Designing a minibinder against a dockerin domain protein

The surface this binder covers is a long stretch of beta strand, together with the loops around it, on a dockerin type I domain-containing protein from Bacillaceae. The strand offers backbone hydrogen bonds and small hydrophobic side chains.

The target sequence is: MYGISDRIGTESVAVATAGDINIDNIIDINDALAIETYWGTNKRSADINSDGTVDAKDFAYVEKKFLMQNPAVEIAPKPVKKYKGKTIDIIKSELGIQ

The starting binder, 85 residues long, is: QHYIQSEVNLDGNPGNFTRIIFPPGASKREIRRKVRREKRRFRRRINREGAGQFSPRQRRRMIRSFDRKMDRAQKAIIKLIEADQ

Predicted starting complex, target first:
């Protein structure tokens, strides 16, 4: 395909459960790692409550629904509980969250 | 809680990122109202910012496409909230 017109708009619409930062239909260690990665920044995908800061309120969404699969999809990926030995509890502690 | 997320790019600018958050137990009326509001916002933006960039036919097509996606998202949100009950 040759040439893409700047006049063609793009739009996307997605549905997600709060805490599913990468919109892969699961809430798992990857979402907790994303909160850690963007901690203190305004990264929109990780700023779940849209208050301008990625912080403990956003982490709480991941924690509350940890290991959930989206029940509205036929096939959802298997949630991953930890990554290279890091669990959600370890990430929580390292971030200073009570 | 669950959300509908949209990202819109009309002229090469990084998009309008909108997140509509639905609390547990949100009513169907509330869900439909918020979706209708976002449909109106998109239509107004296309007709305002798209003038001079897109033909009327192109703009109508874009609005229809967004409306369909939002209608599907509305149905999905209702199913998710009902599954929470």
């Amino acid at each position: 395909m040759y040439g893409i017109s700047d006049r063609i708009g793009t739009e996307s619409v997605a549905v997600a459960t709060a805490g599913d930062i990468n919109i892969d239909n699961i809430i798992d260690i990857n979402d907790a790692l994303a909160i850690e990665t963007y901690w203190g920044t305004n990264k929109r995908s990780a700023d779940i409550n849209s208050d301008g800061t990625v912080d403990a309120k956003d982490f709480a969404y991941v924690e509350k629904k940890f290991l959930m699969q989206n029940p509205a999809v036929e096939i959802a990926p298997k949630p991953v509980k930890k990554y290279k030995g890091k669990t959600i509890d370890i990430i929580k502690s390292e971030l200073g969250i009570q | 809680q669950h959300y509908i997320q949209s990202e819109v790019n009309l002229d090469g600018n990084p998009g309008n990122f909108t997140r509509i958050i639905f609390p547990p137990g949100a009513s169907k009326r509330e869900i439909r109202r918020k979706v209708r509001r976002e449909k109106r916002r998109f239509r107004r933006r296309i007709n305002r910012e798209g003038a001079g960039q897109f033909s009327p036919r192109q703009r109508r097509r874009m609005i229809r496409s967004f409306d369909r996606k939002m209608d599907r998202a509305q149905k999905a949100i209702i199913k998710l909230i009902e599954a929470d009950q």

The binder's first strand pairs with the target's backbone from Thr10 to Ala16, while its second helix covers target Val13 and Val15. All structures and binding outcomes here are computed predictions, not measurements. Each candidate is made from the best design so far, called the parent.

Candidate 1 puts valine in place of binder Ala73, which grazes target Val13 and Val15, and serine in place of Leu80, which rests on target Pro71 and Ala72. The complex is predicted to be less stable. No reliable pose emerges, but serine probably cannot replace leucine's hydrophobic contact.

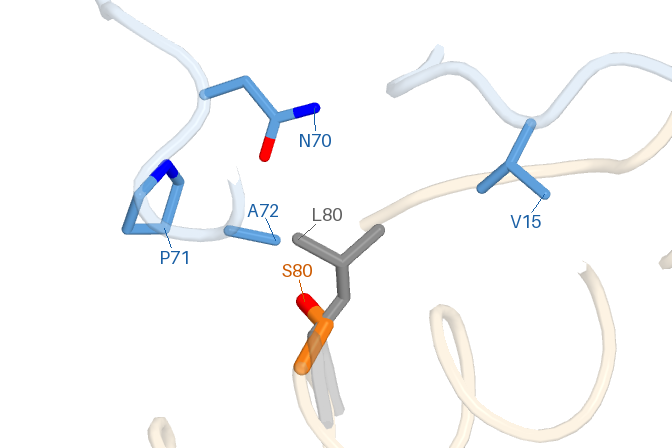
Serine (new, orange) in place of Leu80 (old, gray), overlaid on the parent's pose, with target Val15, Pro71 and Ala72 (blue). These views use one predicted model apiece and draw its polar contacts as dashes; a bond that most other predictions lack is treated as absent in the text.

Candidate 2 has tyrosine in place of binder Glu7, whose backbone pairs with target Ser12, and leucine in place of Phe17, a loop residue against target Arg44. Modelled binding moves neither up nor down, so the parent stays. The pose is uncertain, though backbone pairing can accommodate many side chains.

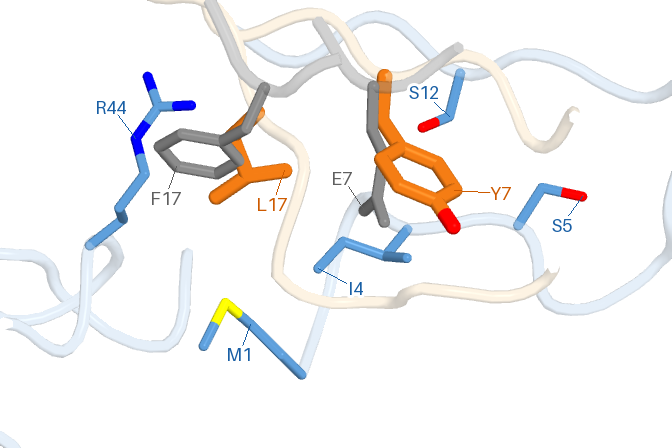
Tyrosine and leucine in place of Glu7 and Phe17, with target Ser12 and Arg44.

Candidate 3 tries tyrosine in place of binder Gln5, paired with target Ala14, and alanine in place of Leu80, over target Pro71 and Ala72. The changes hurt predicted binding. The geometry is unresolved, but a second setback with a smaller residue 80 suggests its bulk matters.

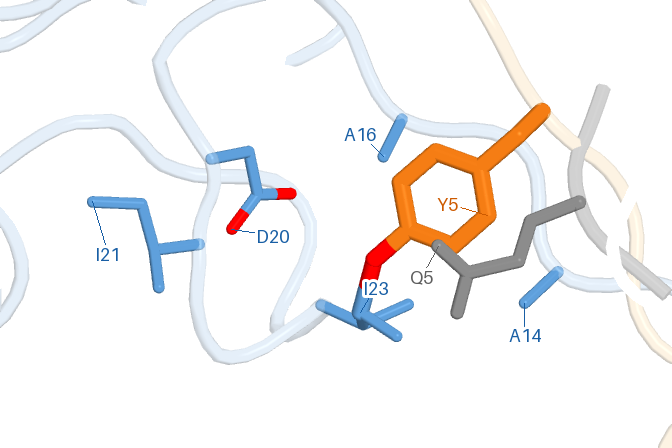
Tyrosine in place of Gln5, with target Ala14, Ala16 and Ile23.

Candidate 4 carries histidine in place of binder Glu7, opposite target Ser12, and tyrosine in place of Gln53, a loop residue brushing target Arg7. Together they appear binding-neutral in the model and are not kept. There is no dependable pose to interpret.

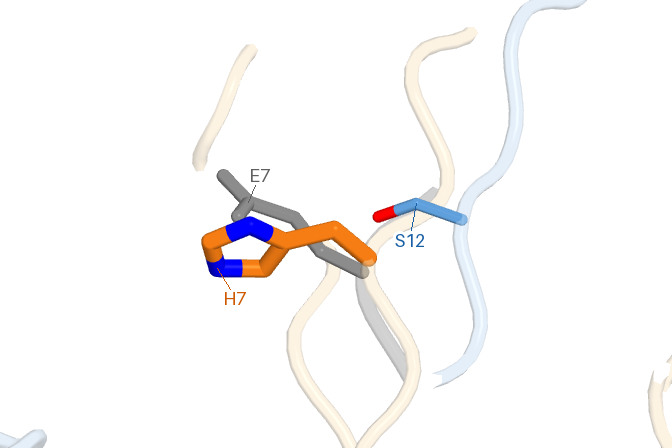
Histidine in place of Glu7, with target Ser12.

Candidate 5 introduces arginine in place of binder Glu7, paired with target Ser12, and aspartate in place of Phe54, a loop residue against target Arg7 and Ile8. Predicted binding is greatly improved, and this becomes the parent. The backbone pairing persists, binder Asp54 hydrogen-bonds to target Ser5 and touches Ile8, and binder Asp11 gains a salt bridge to target Arg7. Polar partners may suit this target loop, although neither change is isolated.

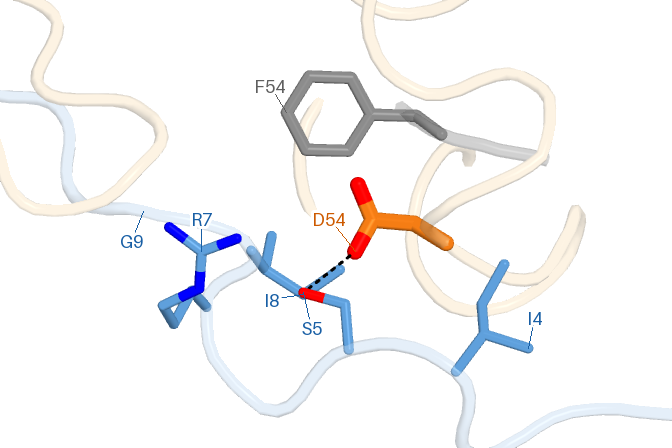
Aspartate in place of Phe54, with target Ser5, Arg7 and Ile8.

Candidate 6 puts isoleucine in place of binder Tyr3, which pairs with and covers target Ala16, and serine in place of Phe17, against target Arg44. The complex is expected to be far less stable. Its arrangement is uncertain, but removing both rings plausibly costs packing.

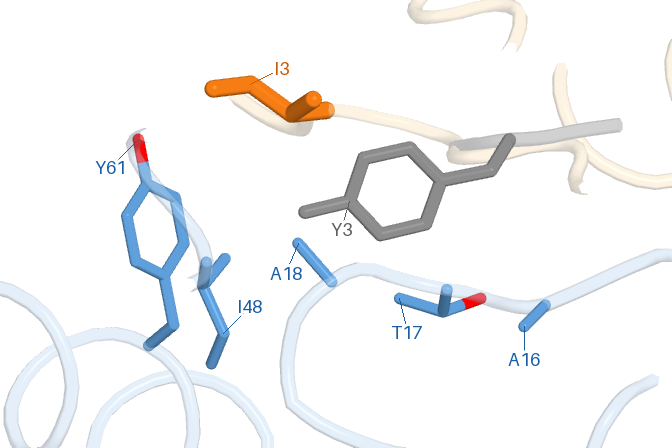
Isoleucine in place of Tyr3, overlaid on the parent's pose, with target Ala16, Ala18 and Tyr61.

Candidate 7 has alanine in place of binder Asp11, salt-bridged to target Arg7, and threonine in place of Ile77, on target Val15. Modelled binding moves downward. Alanine still touches target Arg7 and bonds to the backbone of Ile8, while threonine hardly reaches Val15. Lost charge pairing or lost hydrophobic cover could be responsible.

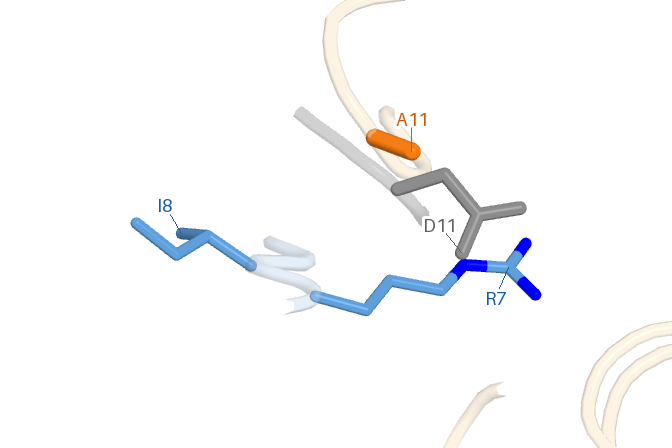
Alanine in place of Asp11, with target Arg7 and Ile8.

Candidate 8 tries leucine in place of both binder Tyr3 and binder Arg7, paired with target Ala16 and Ser12 respectively. This badly hurts predicted binding, leaving no trustworthy pose. Hydrophobicity alone may be no substitute for tyrosine's ring, though either change could contribute.

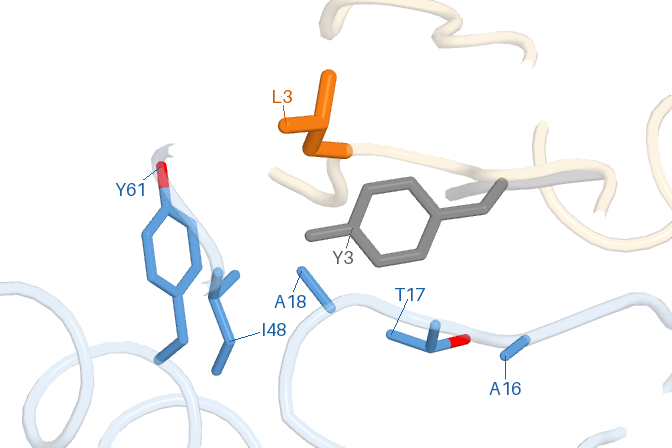
Leucine in place of Tyr3, overlaid on the parent's pose, with target Ala16 and Ala18.

Candidate 9 alters the second helix, with histidine in place of Met62, against target Ile8 and Gly9, and lysine in place of Asp84, salt-bridged to target Lys65. The pair appears strongly to disfavor modelled binding. Without a reliable structure, charge repulsion and a polar ring at a hydrophobic contact are only suspects.

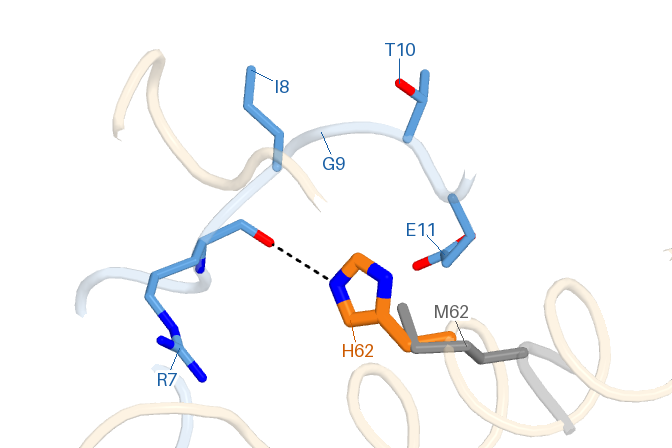
Histidine in place of Met62, with target Ile8 and Gly9.

Candidate 10 introduces leucine in place of two binder loop residues: Asn16, which grazes target Arg44, and Gly52, which has no lasting contact. Predicted binding is greatly weakened. Binder Leu52 reaches target Ile8, but target Arg7 loses its salt bridge and has binder Arg61 nearby. Poorer electrostatics may outweigh the added packing.

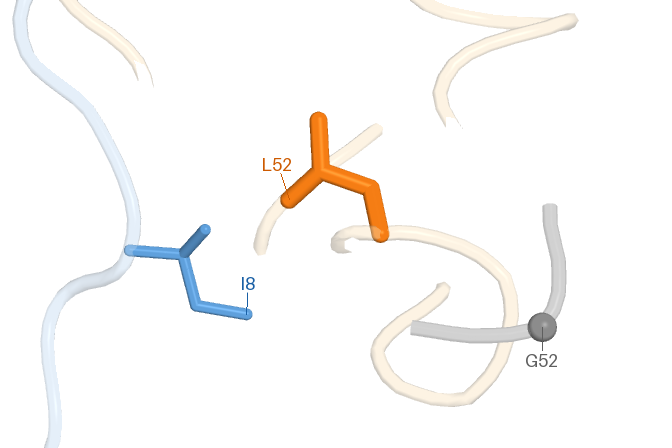
Leucine in place of Gly52, with the parent overlaid on the new pose and target Ile8 drawn.

Candidate 11 puts asparagine in place of binder Phe17, against target Arg44, and threonine in place of Gln58, a helix residue skimming target Ser5. The complex is predicted to be less stable. Binder Thr58 and Ser55 hydrogen-bond to target Asp6, apparently too little to repay the lost Arg44 contact and the broken bridge to target Arg7.

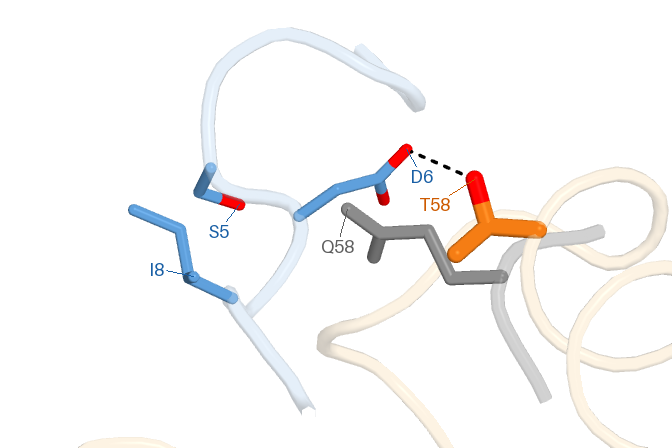
Threonine in place of Gln58, with target Ser5, Asp6 and Ile8.

Candidate 12 has phenylalanine in place of binder Ile4, lightly touching target Val13 through Val15, and valine in place of Leu10, lightly touching target Ile8 and Gly9. Modelled binding moves sharply downward. Valine makes no steady contact, and the ring meets target Thr17, which loses its hydrogen bond to binder His2. The added bulk may displace the binder's N-terminus.

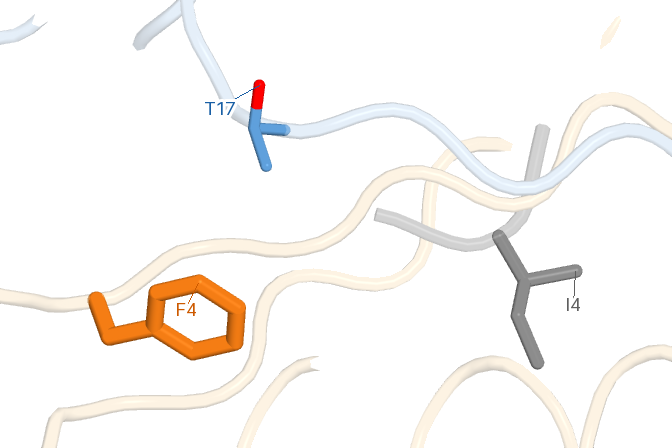
Phenylalanine in place of Ile4, with the parent overlaid on the new pose and target Thr17 drawn.

Candidate 13 tries asparagine in place of binder Gln5, which contacts target Ala14 and Ile23, and threonine in place of Asp11, the partner of target Arg7. These severely hurt predicted binding. The pose is unsettled, but asparagine's low strand propensity and the missing charge are plausible causes.

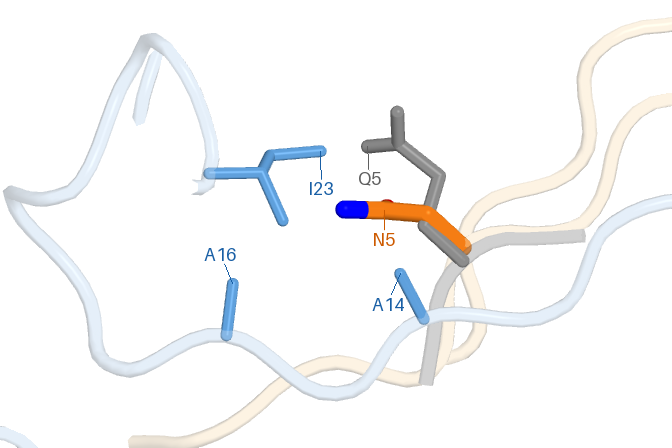
Asparagine in place of Gln5, with target Ala14, Ala16 and Ile23.

Candidate 14 carries tyrosine in place of binder His2, hydrogen-bonded to target Thr17, and glutamate in place of Asp84, bridged to target Lys65. Together they appear to disfavor computed binding. Tyrosine shifts to target Pro71, glutamate finds no steady partner, and the second helix loses contacts with target Val15 and Ala72. The larger side chains may fit less precisely.

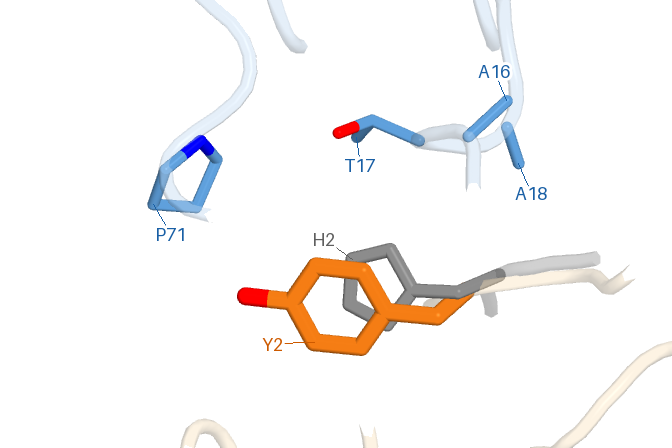
Tyrosine in place of His2, with target Thr17 and Pro71.

Candidate 15 introduces leucine in place of both binder Ser6, which brushes target Ser12 and Val13, and binder Lys69, which salt-bridges target Glu11 and touches Val13. Predicted binding is improved, and both changes carry forward. The leucines meet target Val13 from strand and helix, with Leu69 also reaching target Thr10. Better burial of the valine seems to outweigh the polar bonds given up.

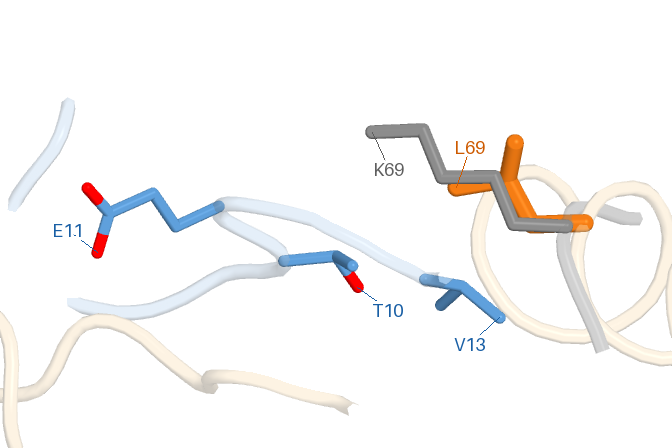
Leucine in place of Lys69, with target Thr10, Glu11 and Val13.

Candidate 16 puts glycine in place of binder Met62, on target Ile8, and tyrosine in place of Phe66, on target Thr10 and Val13. The complex is expected to be less stable. Glycine loses contact and tyrosine only grazes Thr10, suggesting thinner hydrophobic cover; glycine may also loosen the helix.

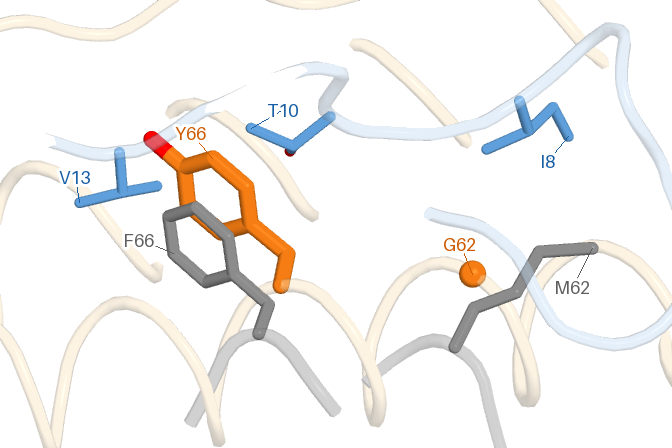
Glycine and tyrosine in place of Met62 and Phe66, with target Ile8, Thr10 and Val13.

Candidate 17 has glutamine in place of binder Tyr3, over target Ala16 and Ala18, and histidine in place of Asn9, paired with target Gly9. Modelled binding drops steeply, with no clear pose. Every candidate lacking Tyr3 fares similarly, which implicates the ring, though always alongside another change.

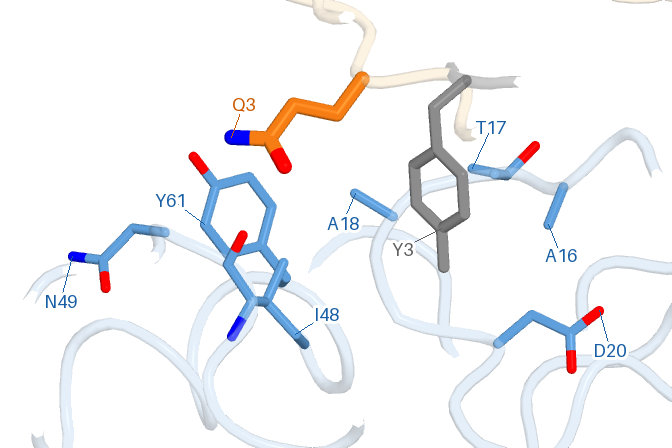
Glutamine in place of Tyr3, overlaid on the parent's pose, with target Ala16, Ala18 and Tyr61.

Candidate 18 tries isoleucine in place of binder Gln1, which pairs with target Ala18 and touches Tyr61, and lysine in place of Gly12, a loop residue skimming target Asp6 and Arg7. This greatly hurts predicted binding. Neither newcomer holds a contact, and binder Tyr3 slips off target Ala18, suggesting that the strand's end frays.

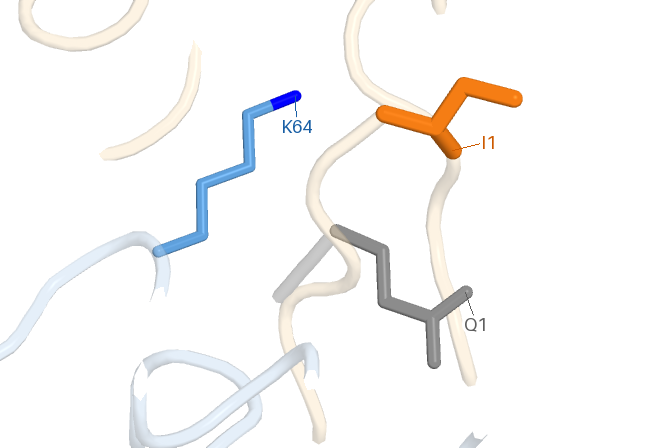
Isoleucine in place of Gln1, with the parent overlaid on the new pose and target Lys64 drawn.

Candidate 19 carries leucine in place of binder Val8, which grazes target Gly9 and Glu11, and valine in place of Ile46, a first-helix residue on target Ile8. The pair appears to favor modelled binding and is kept. Both new residues touch the target only lightly, while binder Phe42 moves onto target Ile8 and binder Met62 reaches target Arg7. Repacking may help, but the contacts offer no clear explanation.

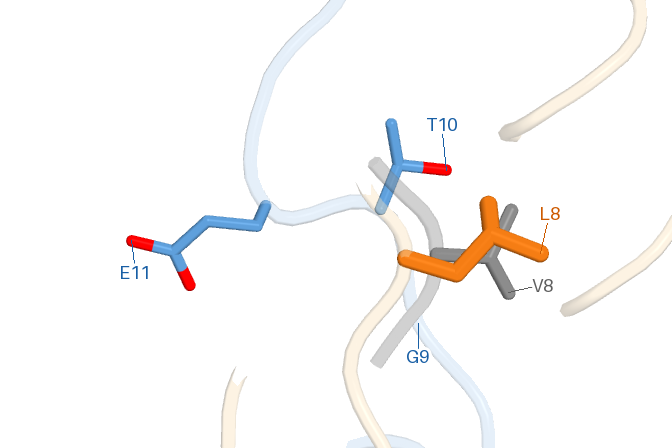
Leucine in place of Val8, with target Gly9, Thr10 and Glu11.

The best design overall is candidate 19, predicted to bind far better than the start. It has acquired Leu6, Arg7, Leu8, Val46, Asp54 and Leu69, and its interface is modelled with confidence.

Its sequence is: QHYIQLRLNLDGNPGNFTRIIFPPGASKREIRRKVRREKRRFRRRVNREGAGQDSPRQRRRMIRSFDRLMDRAQKAIIKLIEADQ

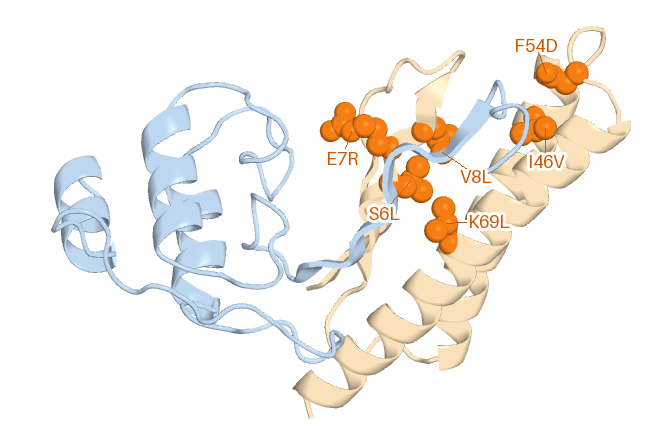
The final complex, with the target pale blue, the binder pale orange and side chains that differ from the start as orange spheres.

For this target, the predictions favor a binder strand whose backbone pairs along target residues 7 to 18, with binder Gln1, His2 and aromatic Tyr3 holding one end. They favor hydrophobic cover alongside it: binder Leu6 and Leu69 around target Val13, binder Phe42 and Met62 on target Ile8, and binder Ile77 and Leu80 over the patch of target Val15, Pro71 and Ala72. Binder position 17, beside target Arg44, seems to prefer a sizeable nonpolar side chain.

The target's charged loop appears to want complementary partners: in the final model, binder Asp54 salt-bridges target Arg7, binder Asp11 bonds to that arginine's backbone, and binder Arg61 pairs with target Asp6. Because the changes come in pairs, these individual preferences remain inferences. The predictions argue against shrinking the second helix's hydrophobic anchors, disturbing the binder's first few residues, or leaving target Arg7 without an acidic partner.